Student: Here is the target, small ribosomal subunit protein bS6 from Chloroflexota: MREYEVVVIVQPDLDDTAFADVVGRISGWIKDSGGEVSKTDVWGKRQLAYPIRKYNEGQYFLMNVKMAPTFGTELDRNLRFLEPVIRYMLVAK

And here is the starting design, an 80-residue minibinder: ETKLELVEKIKELARGMKNKREELLAIADKLENAIKAGKSKQEITALIDEFMVTQFQSGEPNEELYQASLMLMAAVSRMQ

Backbone model:
């Protein structure tokens, strides 16, 4: 298991329930892989550096995770197909 | 990468911008000075927010600069 930081940006128009669902789904994928989520840090609604899907802002959060390096490819795929997610960044620690 | 290494990368990338170049570099200088002076997480985060807004106002997408900005935000989030 290795530590990662995952920055996730979701659509600004998600309500609290939909936002929590996104966080819970990502957490669930990591836990089901045998990993763990040690921290979820919600940064809130913030400006994008440029428009994405005509959005000017997004809801940002950071997850500190521990997961197998081999799961990184699967997580990347899952994030790409999670519709509310407009951008993400996975950084190994 | 340390916060200061990330700011140096940000400066390098900002020098390649056509729009808002001087404004971006000025904020990056403030970021460097704030980090060296041991300013609070809140103070440094406010400068990163200003940098992000200025990137948007440039109308010039730069994926490498955005990624470096996000990496700096993550590094700052680890501060006490």
């Amino acid at each position: 298991m290795r530590e990662y930081e995952v920055v996730v940006i979701v659509q600004p128009d998600l309500d609290d329930t939909a936002f929590a669902d996104v966080v819970g789904r990502i957490s669930g994928w990591i836990k089901d892989s045998g990993g763990e989520v040690s921290k979820t840090d919600v940064w809130g609604k913030r400006q994008l550096a440029y428009p994405i899907r005509k959005y000017n802002e997004g809801q940002y959060f950071l997850m500190n995770v521990k997961m197998a390096p081999t799961f990184g490819t699967e997580l990347d795929r899952n994030l790409r197909f999670l519709e509310p997610v407009i951008r993400y960044m996975l950084v190994a620690k | 990468e340390t916060k200061l290494e990330l700011v140096e990368k940000i400066k390098e990338l900002a020098r390649g911008m056509k729009n808002k170049r001087e404004e971006l570099l000025a904020i990056a200088d403030k970021l460097e000075n704030a980090i060296k002076a041991g300013k609070s997480k809140q103070e440094i985060t406010a400068l990163i927010d200003e940098f992000m807004v200025t990137q948007f106002q440039s109308g010039e997408p730069n994926e490498e600069l955005y990624q470096a900005s996000l990496m700096l935000m993550a590094a700052v989030s680890r501060m006490q």

Where do they meet?

Tutor: The binder's helices 3 and 4, with the loop between them, lie against the target's strands, including W43, R46, Y60, R87 and M89, and against a target loop running from L48 to P51. All the structures and binding changes here come from computation rather than laboratory measurement.

Student: The starting design is the current lead, then. What does D49→E in its helix 3 do?

Tutor: The modelled interaction gets much weaker. D49 forms a salt bridge with the target's R46, whereas the variant cannot be placed reliably. Glutamate keeps the charge but adds a carbon, which suggests that reach matters here too.

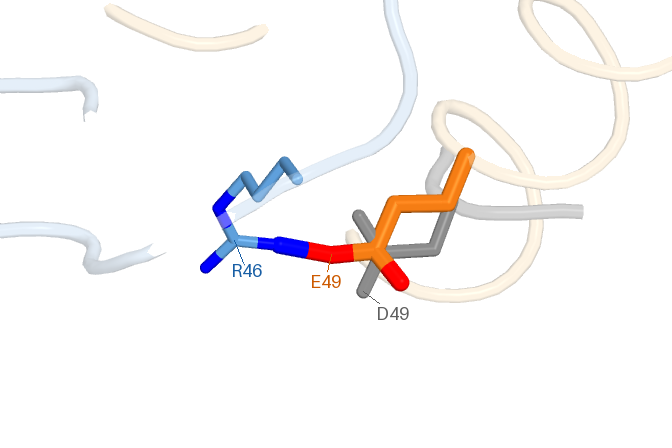
D49→E beside the target's R46, with the old side chain gray, the new one orange and target residues blue. Here and below, any dashes link polar atoms that lie close in one sampled model; the text goes by what most predictions agree on, which may be fewer bonds.

Student: What about A74→G in helix 4?

Tutor: It makes a far poorer predicted binder, with no dependable pose. A74 only grazes the target's E5, V7, W43 and L62. Its methyl group may fill a small gap, or glycine's flexibility may loosen the helix.

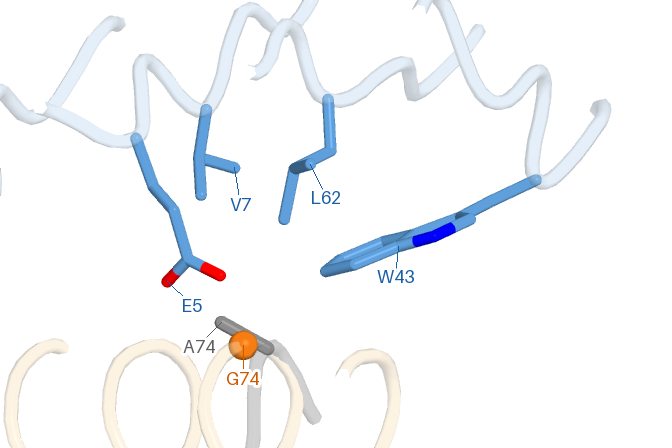
A74→G with the target's E5, V7, W43 and L62.

Student: And L70→K, in the same helix?

Tutor: That is predicted to be very harmful. L70 rests against the target's Y60, R87 and M89, and with lysine the binder's position becomes uncertain. A positive charge probably sits badly in a largely nonpolar patch next to an arginine.

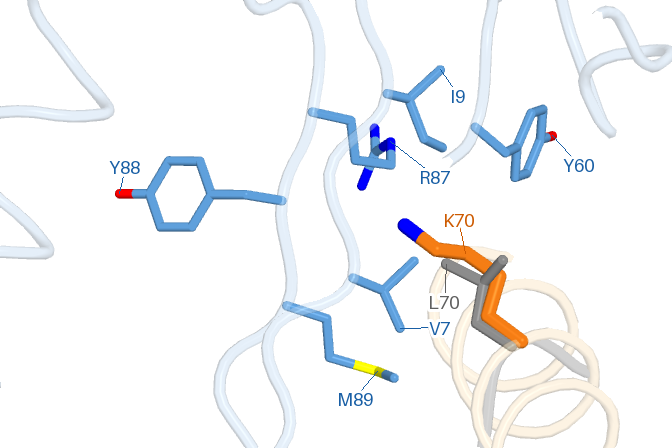
L70→K overlaid on the earlier pose, near the target's Y60, R87 and M89.

Student: How does E63→Y, early in helix 4, fare?

Tutor: Predicted binding falls sharply, and no clear arrangement emerges. E63 makes a hydrogen bond to the target's Y50 and a salt bridge with its R87. Tyrosine can form hydrogen bonds, but a bulky, neutral ring seems a poor substitute for the carboxylate.

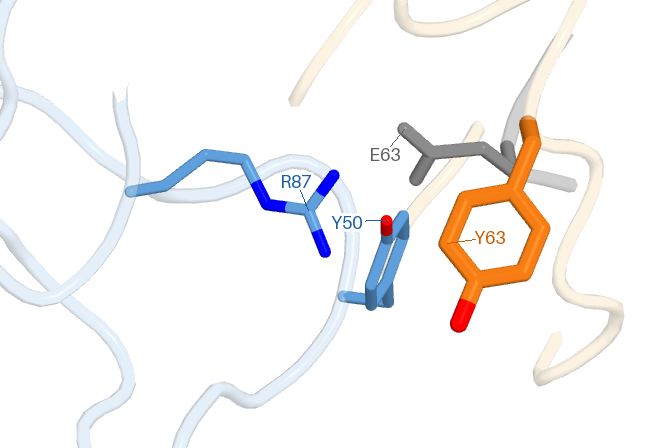
E63→Y with the target's Y50 and R87.

Student: What happens with P61→K in the binder's loop?

Tutor: The modelled interaction gets stronger, and this variant becomes the current lead. Both proline and lysine lie against the target's Y50, so the contacts don't explain the gain. Releasing proline's backbone constraint might let the loop settle more comfortably.

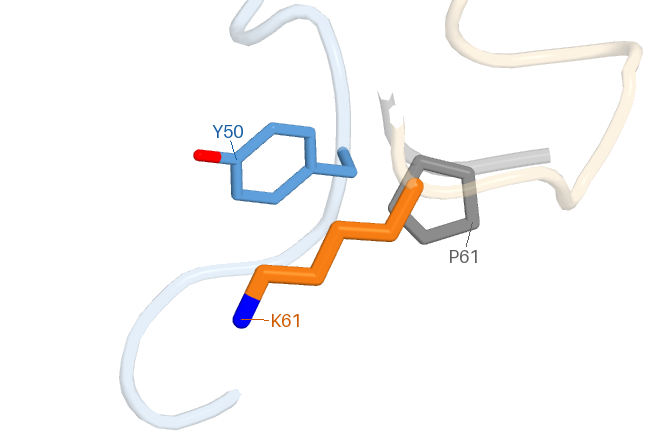
P61→K beside the target's Y50.

Student: With K61 carried forward, what does Q55→K in helix 3 do?

Tutor: The result is a much poorer predicted binder. Q55 touches A49 in the target's loop, while the lysine variant has no trustworthy placement. This spot may suit a neutral amide better than a positive charge.

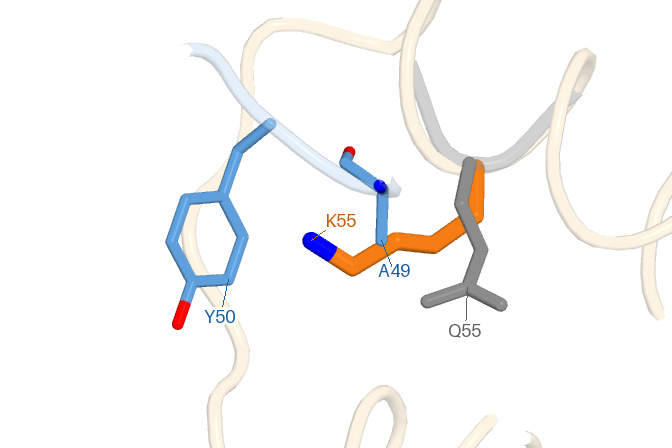
Q55→K overlaid on the earlier pose, with the target's A49 and Y50.

Student: And V53→Y, also in helix 3?

Tutor: It is predicted to be harmful, though less drastically. Tyrosine keeps valine's contact with the target's Q47, but the binder's neighbouring M52 loses the contacts it has with Q47 and L48 in the current lead. The larger ring may shift the local fit, though those losses need not be the cause.

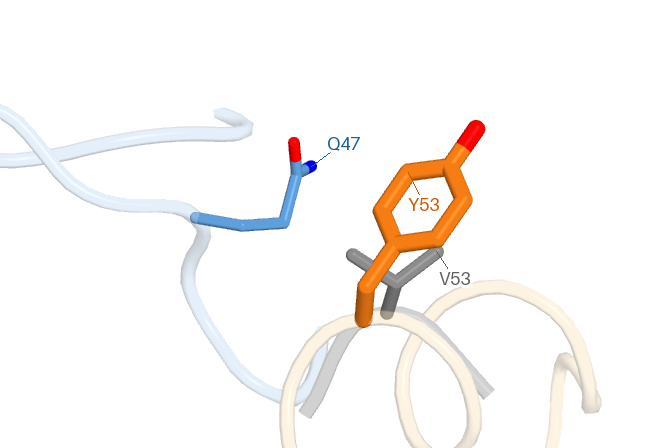
V53→Y beside the target's Q47.

Student: What comes of M71→R in helix 4?

Tutor: The modelled interaction weakens greatly. Arginine still lies against the target's M89, as methionine does, so the contacts alone give no explanation. A charged group is plausibly a worse neighbour for that nonpolar side chain.

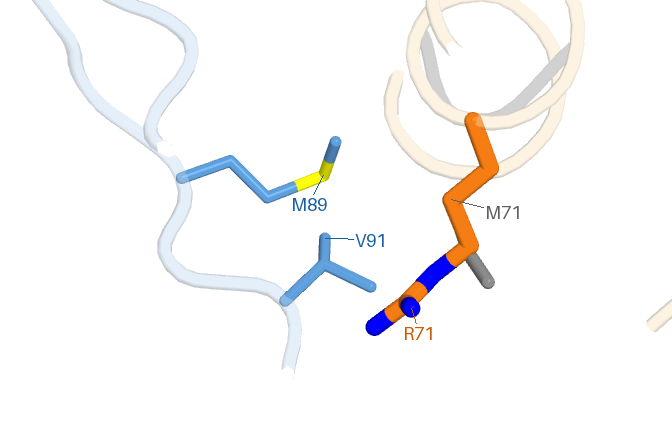
M71→R with the target's M89 and V91.

Student: How does the round with Y66→R, in helix 4, go?

Tutor: It gives a far poorer predicted binder whose pose is unresolved. Y66 nestles among the target's A49, Y50 and R87 and hydrogen-bonds to its Y60. Arginine lacks the aromatic ring and would bring a like charge near R87, and either could hurt.

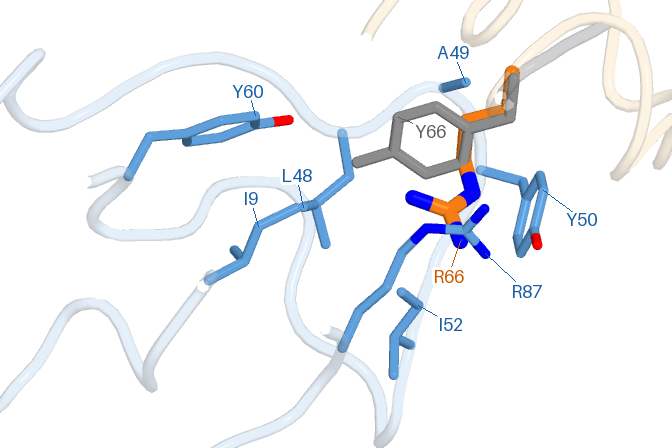
Y66→R overlaid on the earlier pose, among the target's A49, Y50, Y60 and R87.

Student: And Y66→L?

Tutor: That too is predicted to be very harmful, again without a reliable pose. Leucine is uncharged, so repulsion cannot account for both results. The shared loss is tyrosine's flat ring and hydroxyl, which apparently serve to link the target's loop and strands.

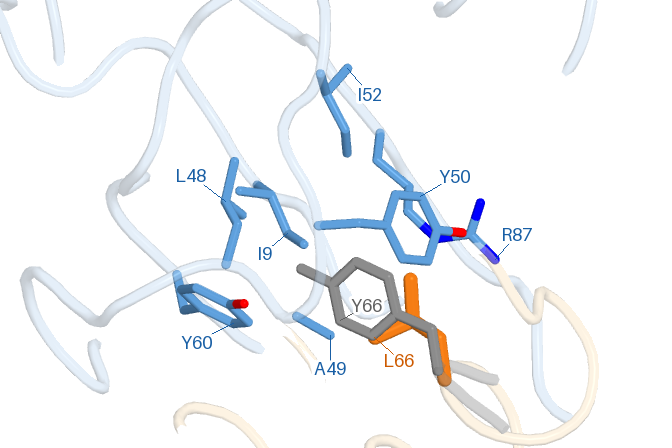
Y66→L among the target's A49, Y50, Y60 and R87.

Student: What does F56→I do in helix 3?

Tutor: Modelled binding becomes much weaker, and the binder finds no convincing position. F56 spreads over the target's Q47, A49, Y50, P51 and N56, and its backbone hydrogen-bonds to that of A49. Isoleucine, shorter and branched near the backbone, may be unable to follow this surface.

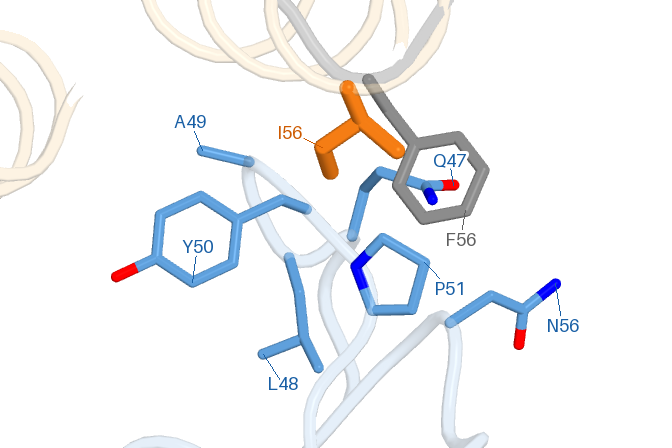
F56→I overlaid on the earlier pose, with the target's Q47 to P51 and N56.

Student: What about F56→M?

Tutor: It is predicted to be harmless, with about the same result, so the current lead keeps F56. Methionine preserves the backbone hydrogen bond and most contacts, trading the target's Q47 for L48. A flexible, unbranched chain can apparently stand in for the ring. The binder's M52 also loses touch with Q47 and L48, so that loss alone is unlikely to explain V53→Y.

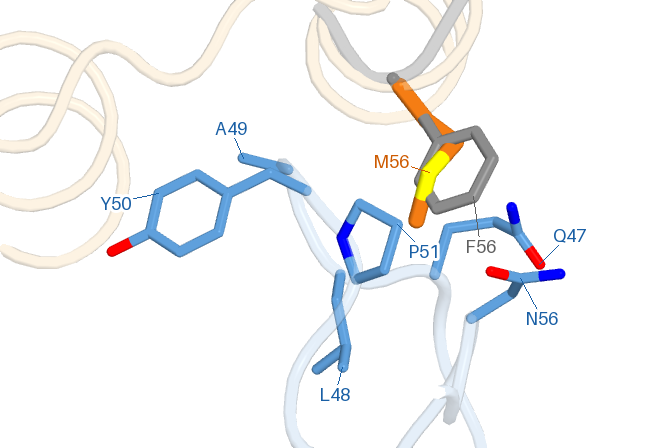
F56→M with the target's Q47 to P51 and N56.

Student: And R78→K, near the end of helix 4?

Tutor: The variant is a much poorer predicted binder and cannot be positioned with confidence. R78 lies against the target's E5 and forms a salt bridge with it. Lysine keeps the charge, so arginine's longer reach or its broad, hydrogen-bonding guanidinium group probably matters.

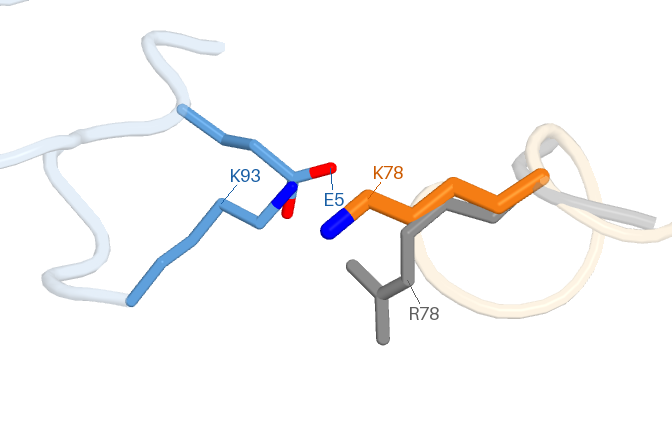
R78→K overlaid on the earlier pose, with the target's E5 and K93.

Student: How does M52→Q in helix 3 turn out?

Tutor: The modelled interaction gets far weaker. M52 sits against the target's Q47, L48 and A49, whereas glutamine only brushes those and Y60. The binder's M73 also exchanges the target's Y60 for R46. Since glutamine is similar in size, its polarity is the likelier problem.

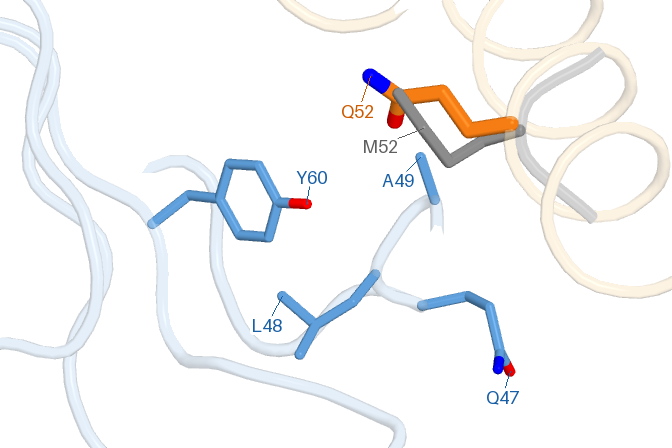
M52→Q with the target's Q47, L48, A49 and Y60.

Student: What is the effect of M71→F?

Tutor: Predicted binding drops steeply. Phenylalanine keeps the contact with the target's M89 and adds V91, while the binder's M52 loses the target's Q47. The contacts don't clearly explain so large a drop. Taken with M71→R, it suggests a need for something both nonpolar and slender.

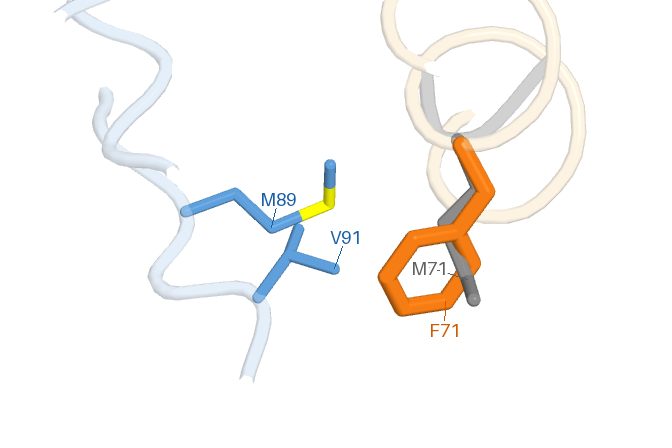
M71→F with the target's M89 and V91.

Student: And M52→W?

Tutor: This mutation is predicted to be helpful, and it joins K61 in the current lead. Tryptophan keeps the target's A49, gives up Q47 and L48, and reaches Y60, which the binder's M73 no longer touches. A broad, mostly nonpolar ring may span the space between loop and strand better than methionine or glutamine.

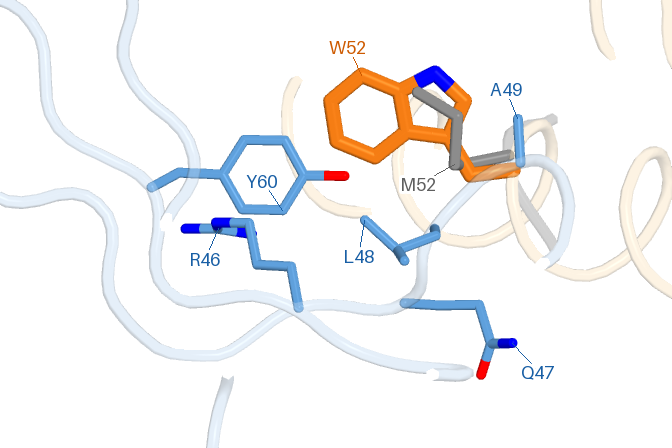
M52→W with the target's R46 to A49 and Y60.

Student: With W52 and K61 in place, what does E63→Q do?

Tutor: It leaves the modelled interaction much weaker and the pose in doubt. Glutamine has nearly glutamate's shape and could still hydrogen-bond to the target's Y50, but it cannot form the salt bridge with R87. Together with E63→Y, this points to the negative charge.

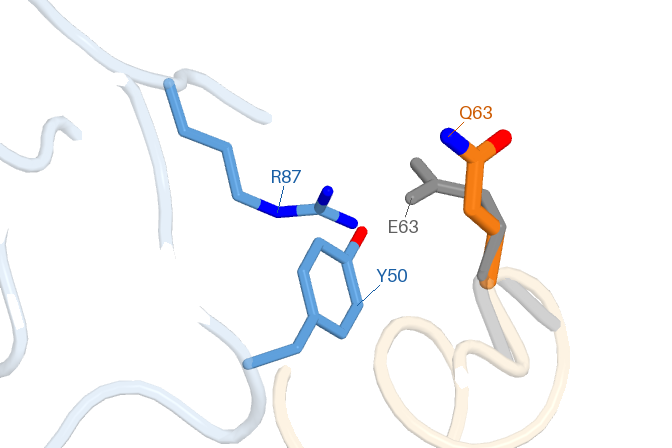
E63→Q overlaid on the earlier pose, with the target's Y50 and R87.

Student: What about L70→F?

Tutor: That yields a far poorer predicted binder. The ring retains leucine's contacts with the target's Y60, R87 and M89 and adds I9, but the binder's W52 comes away from the target's A49. Extra bulk may prop the surfaces apart, so this patch seems to accept neither a large ring nor lysine's charge.

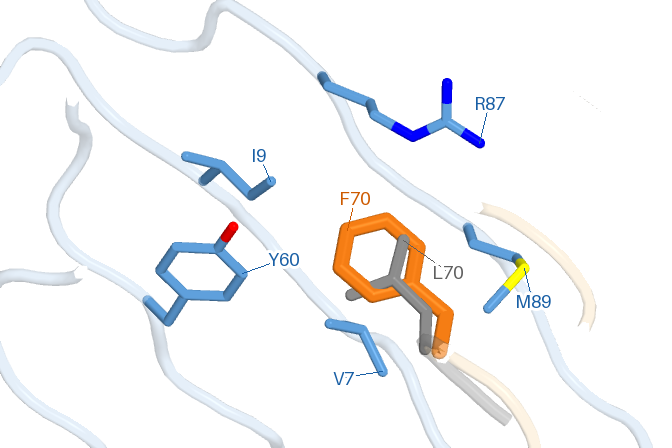
L70→F among the target's V7, I9, Y60, R87 and M89.

Student: And R78→L?

Tutor: It is predicted to be very harmful, with no well-defined complex. Leucine cannot replace the salt bridge to the target's E5. Since lysine also fares badly, the position appears to need arginine's shape as well as its charge.

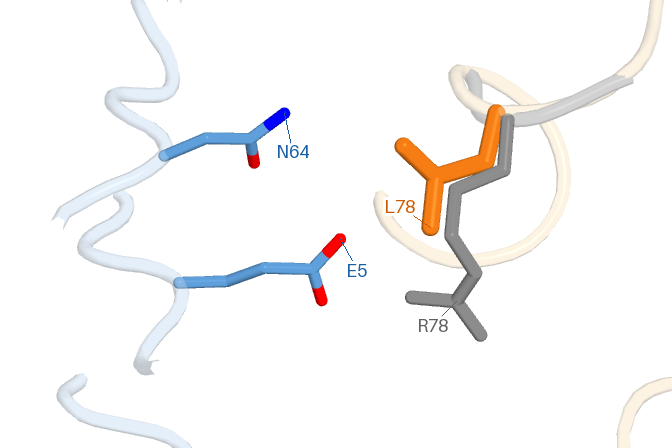
R78→L overlaid on the earlier pose, with the target's E5 and N64.

Student: Which design comes out on top?

Tutor: The one carrying M52→W + P61→K, a far better predicted binder than the start, with a confidently modelled interface. Its sequence is: ETKLELVEKIKELARGMKNKREELLAIADKLENAIKAGKSKQEITALIDEFWVTQFQSGEKNEELYQASLMLMAAVSRMQ

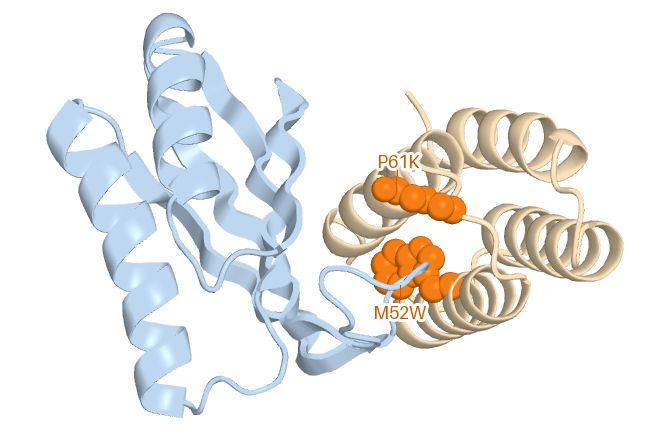
The final complex, with the target pale blue, the binder pale orange and the changed side chains, W52 and K61, as orange spheres.

Student: So what does this target want from a binder?

Tutor: The predictions favor closely fitted nonpolar side chains flanked by specific salt bridges. Against the target's loop, they favor binder W52, phenylalanine or methionine at 56, K61 and Y66, with W52 and Y66 also reaching the target's Y60. V53 and a neutral Q55 are preferred alongside. Over the strands, they favor binder L70, M71 and a small A74. The binder's M73 and S77 cover the target's W43, though no mutation tests them. The salt bridges join binder D49, E63 and R78 to target R46, R87 and E5, respectively.

The predictions argue against positive charge at binder positions 55, 66, 70 and 71, aromatic rings at 53, 70 and 71, glutamine at 52, isoleucine at 56, leucine at 66 and glycine at 74. At the salt bridges, even conservative substitutions are expected to weaken binding greatly.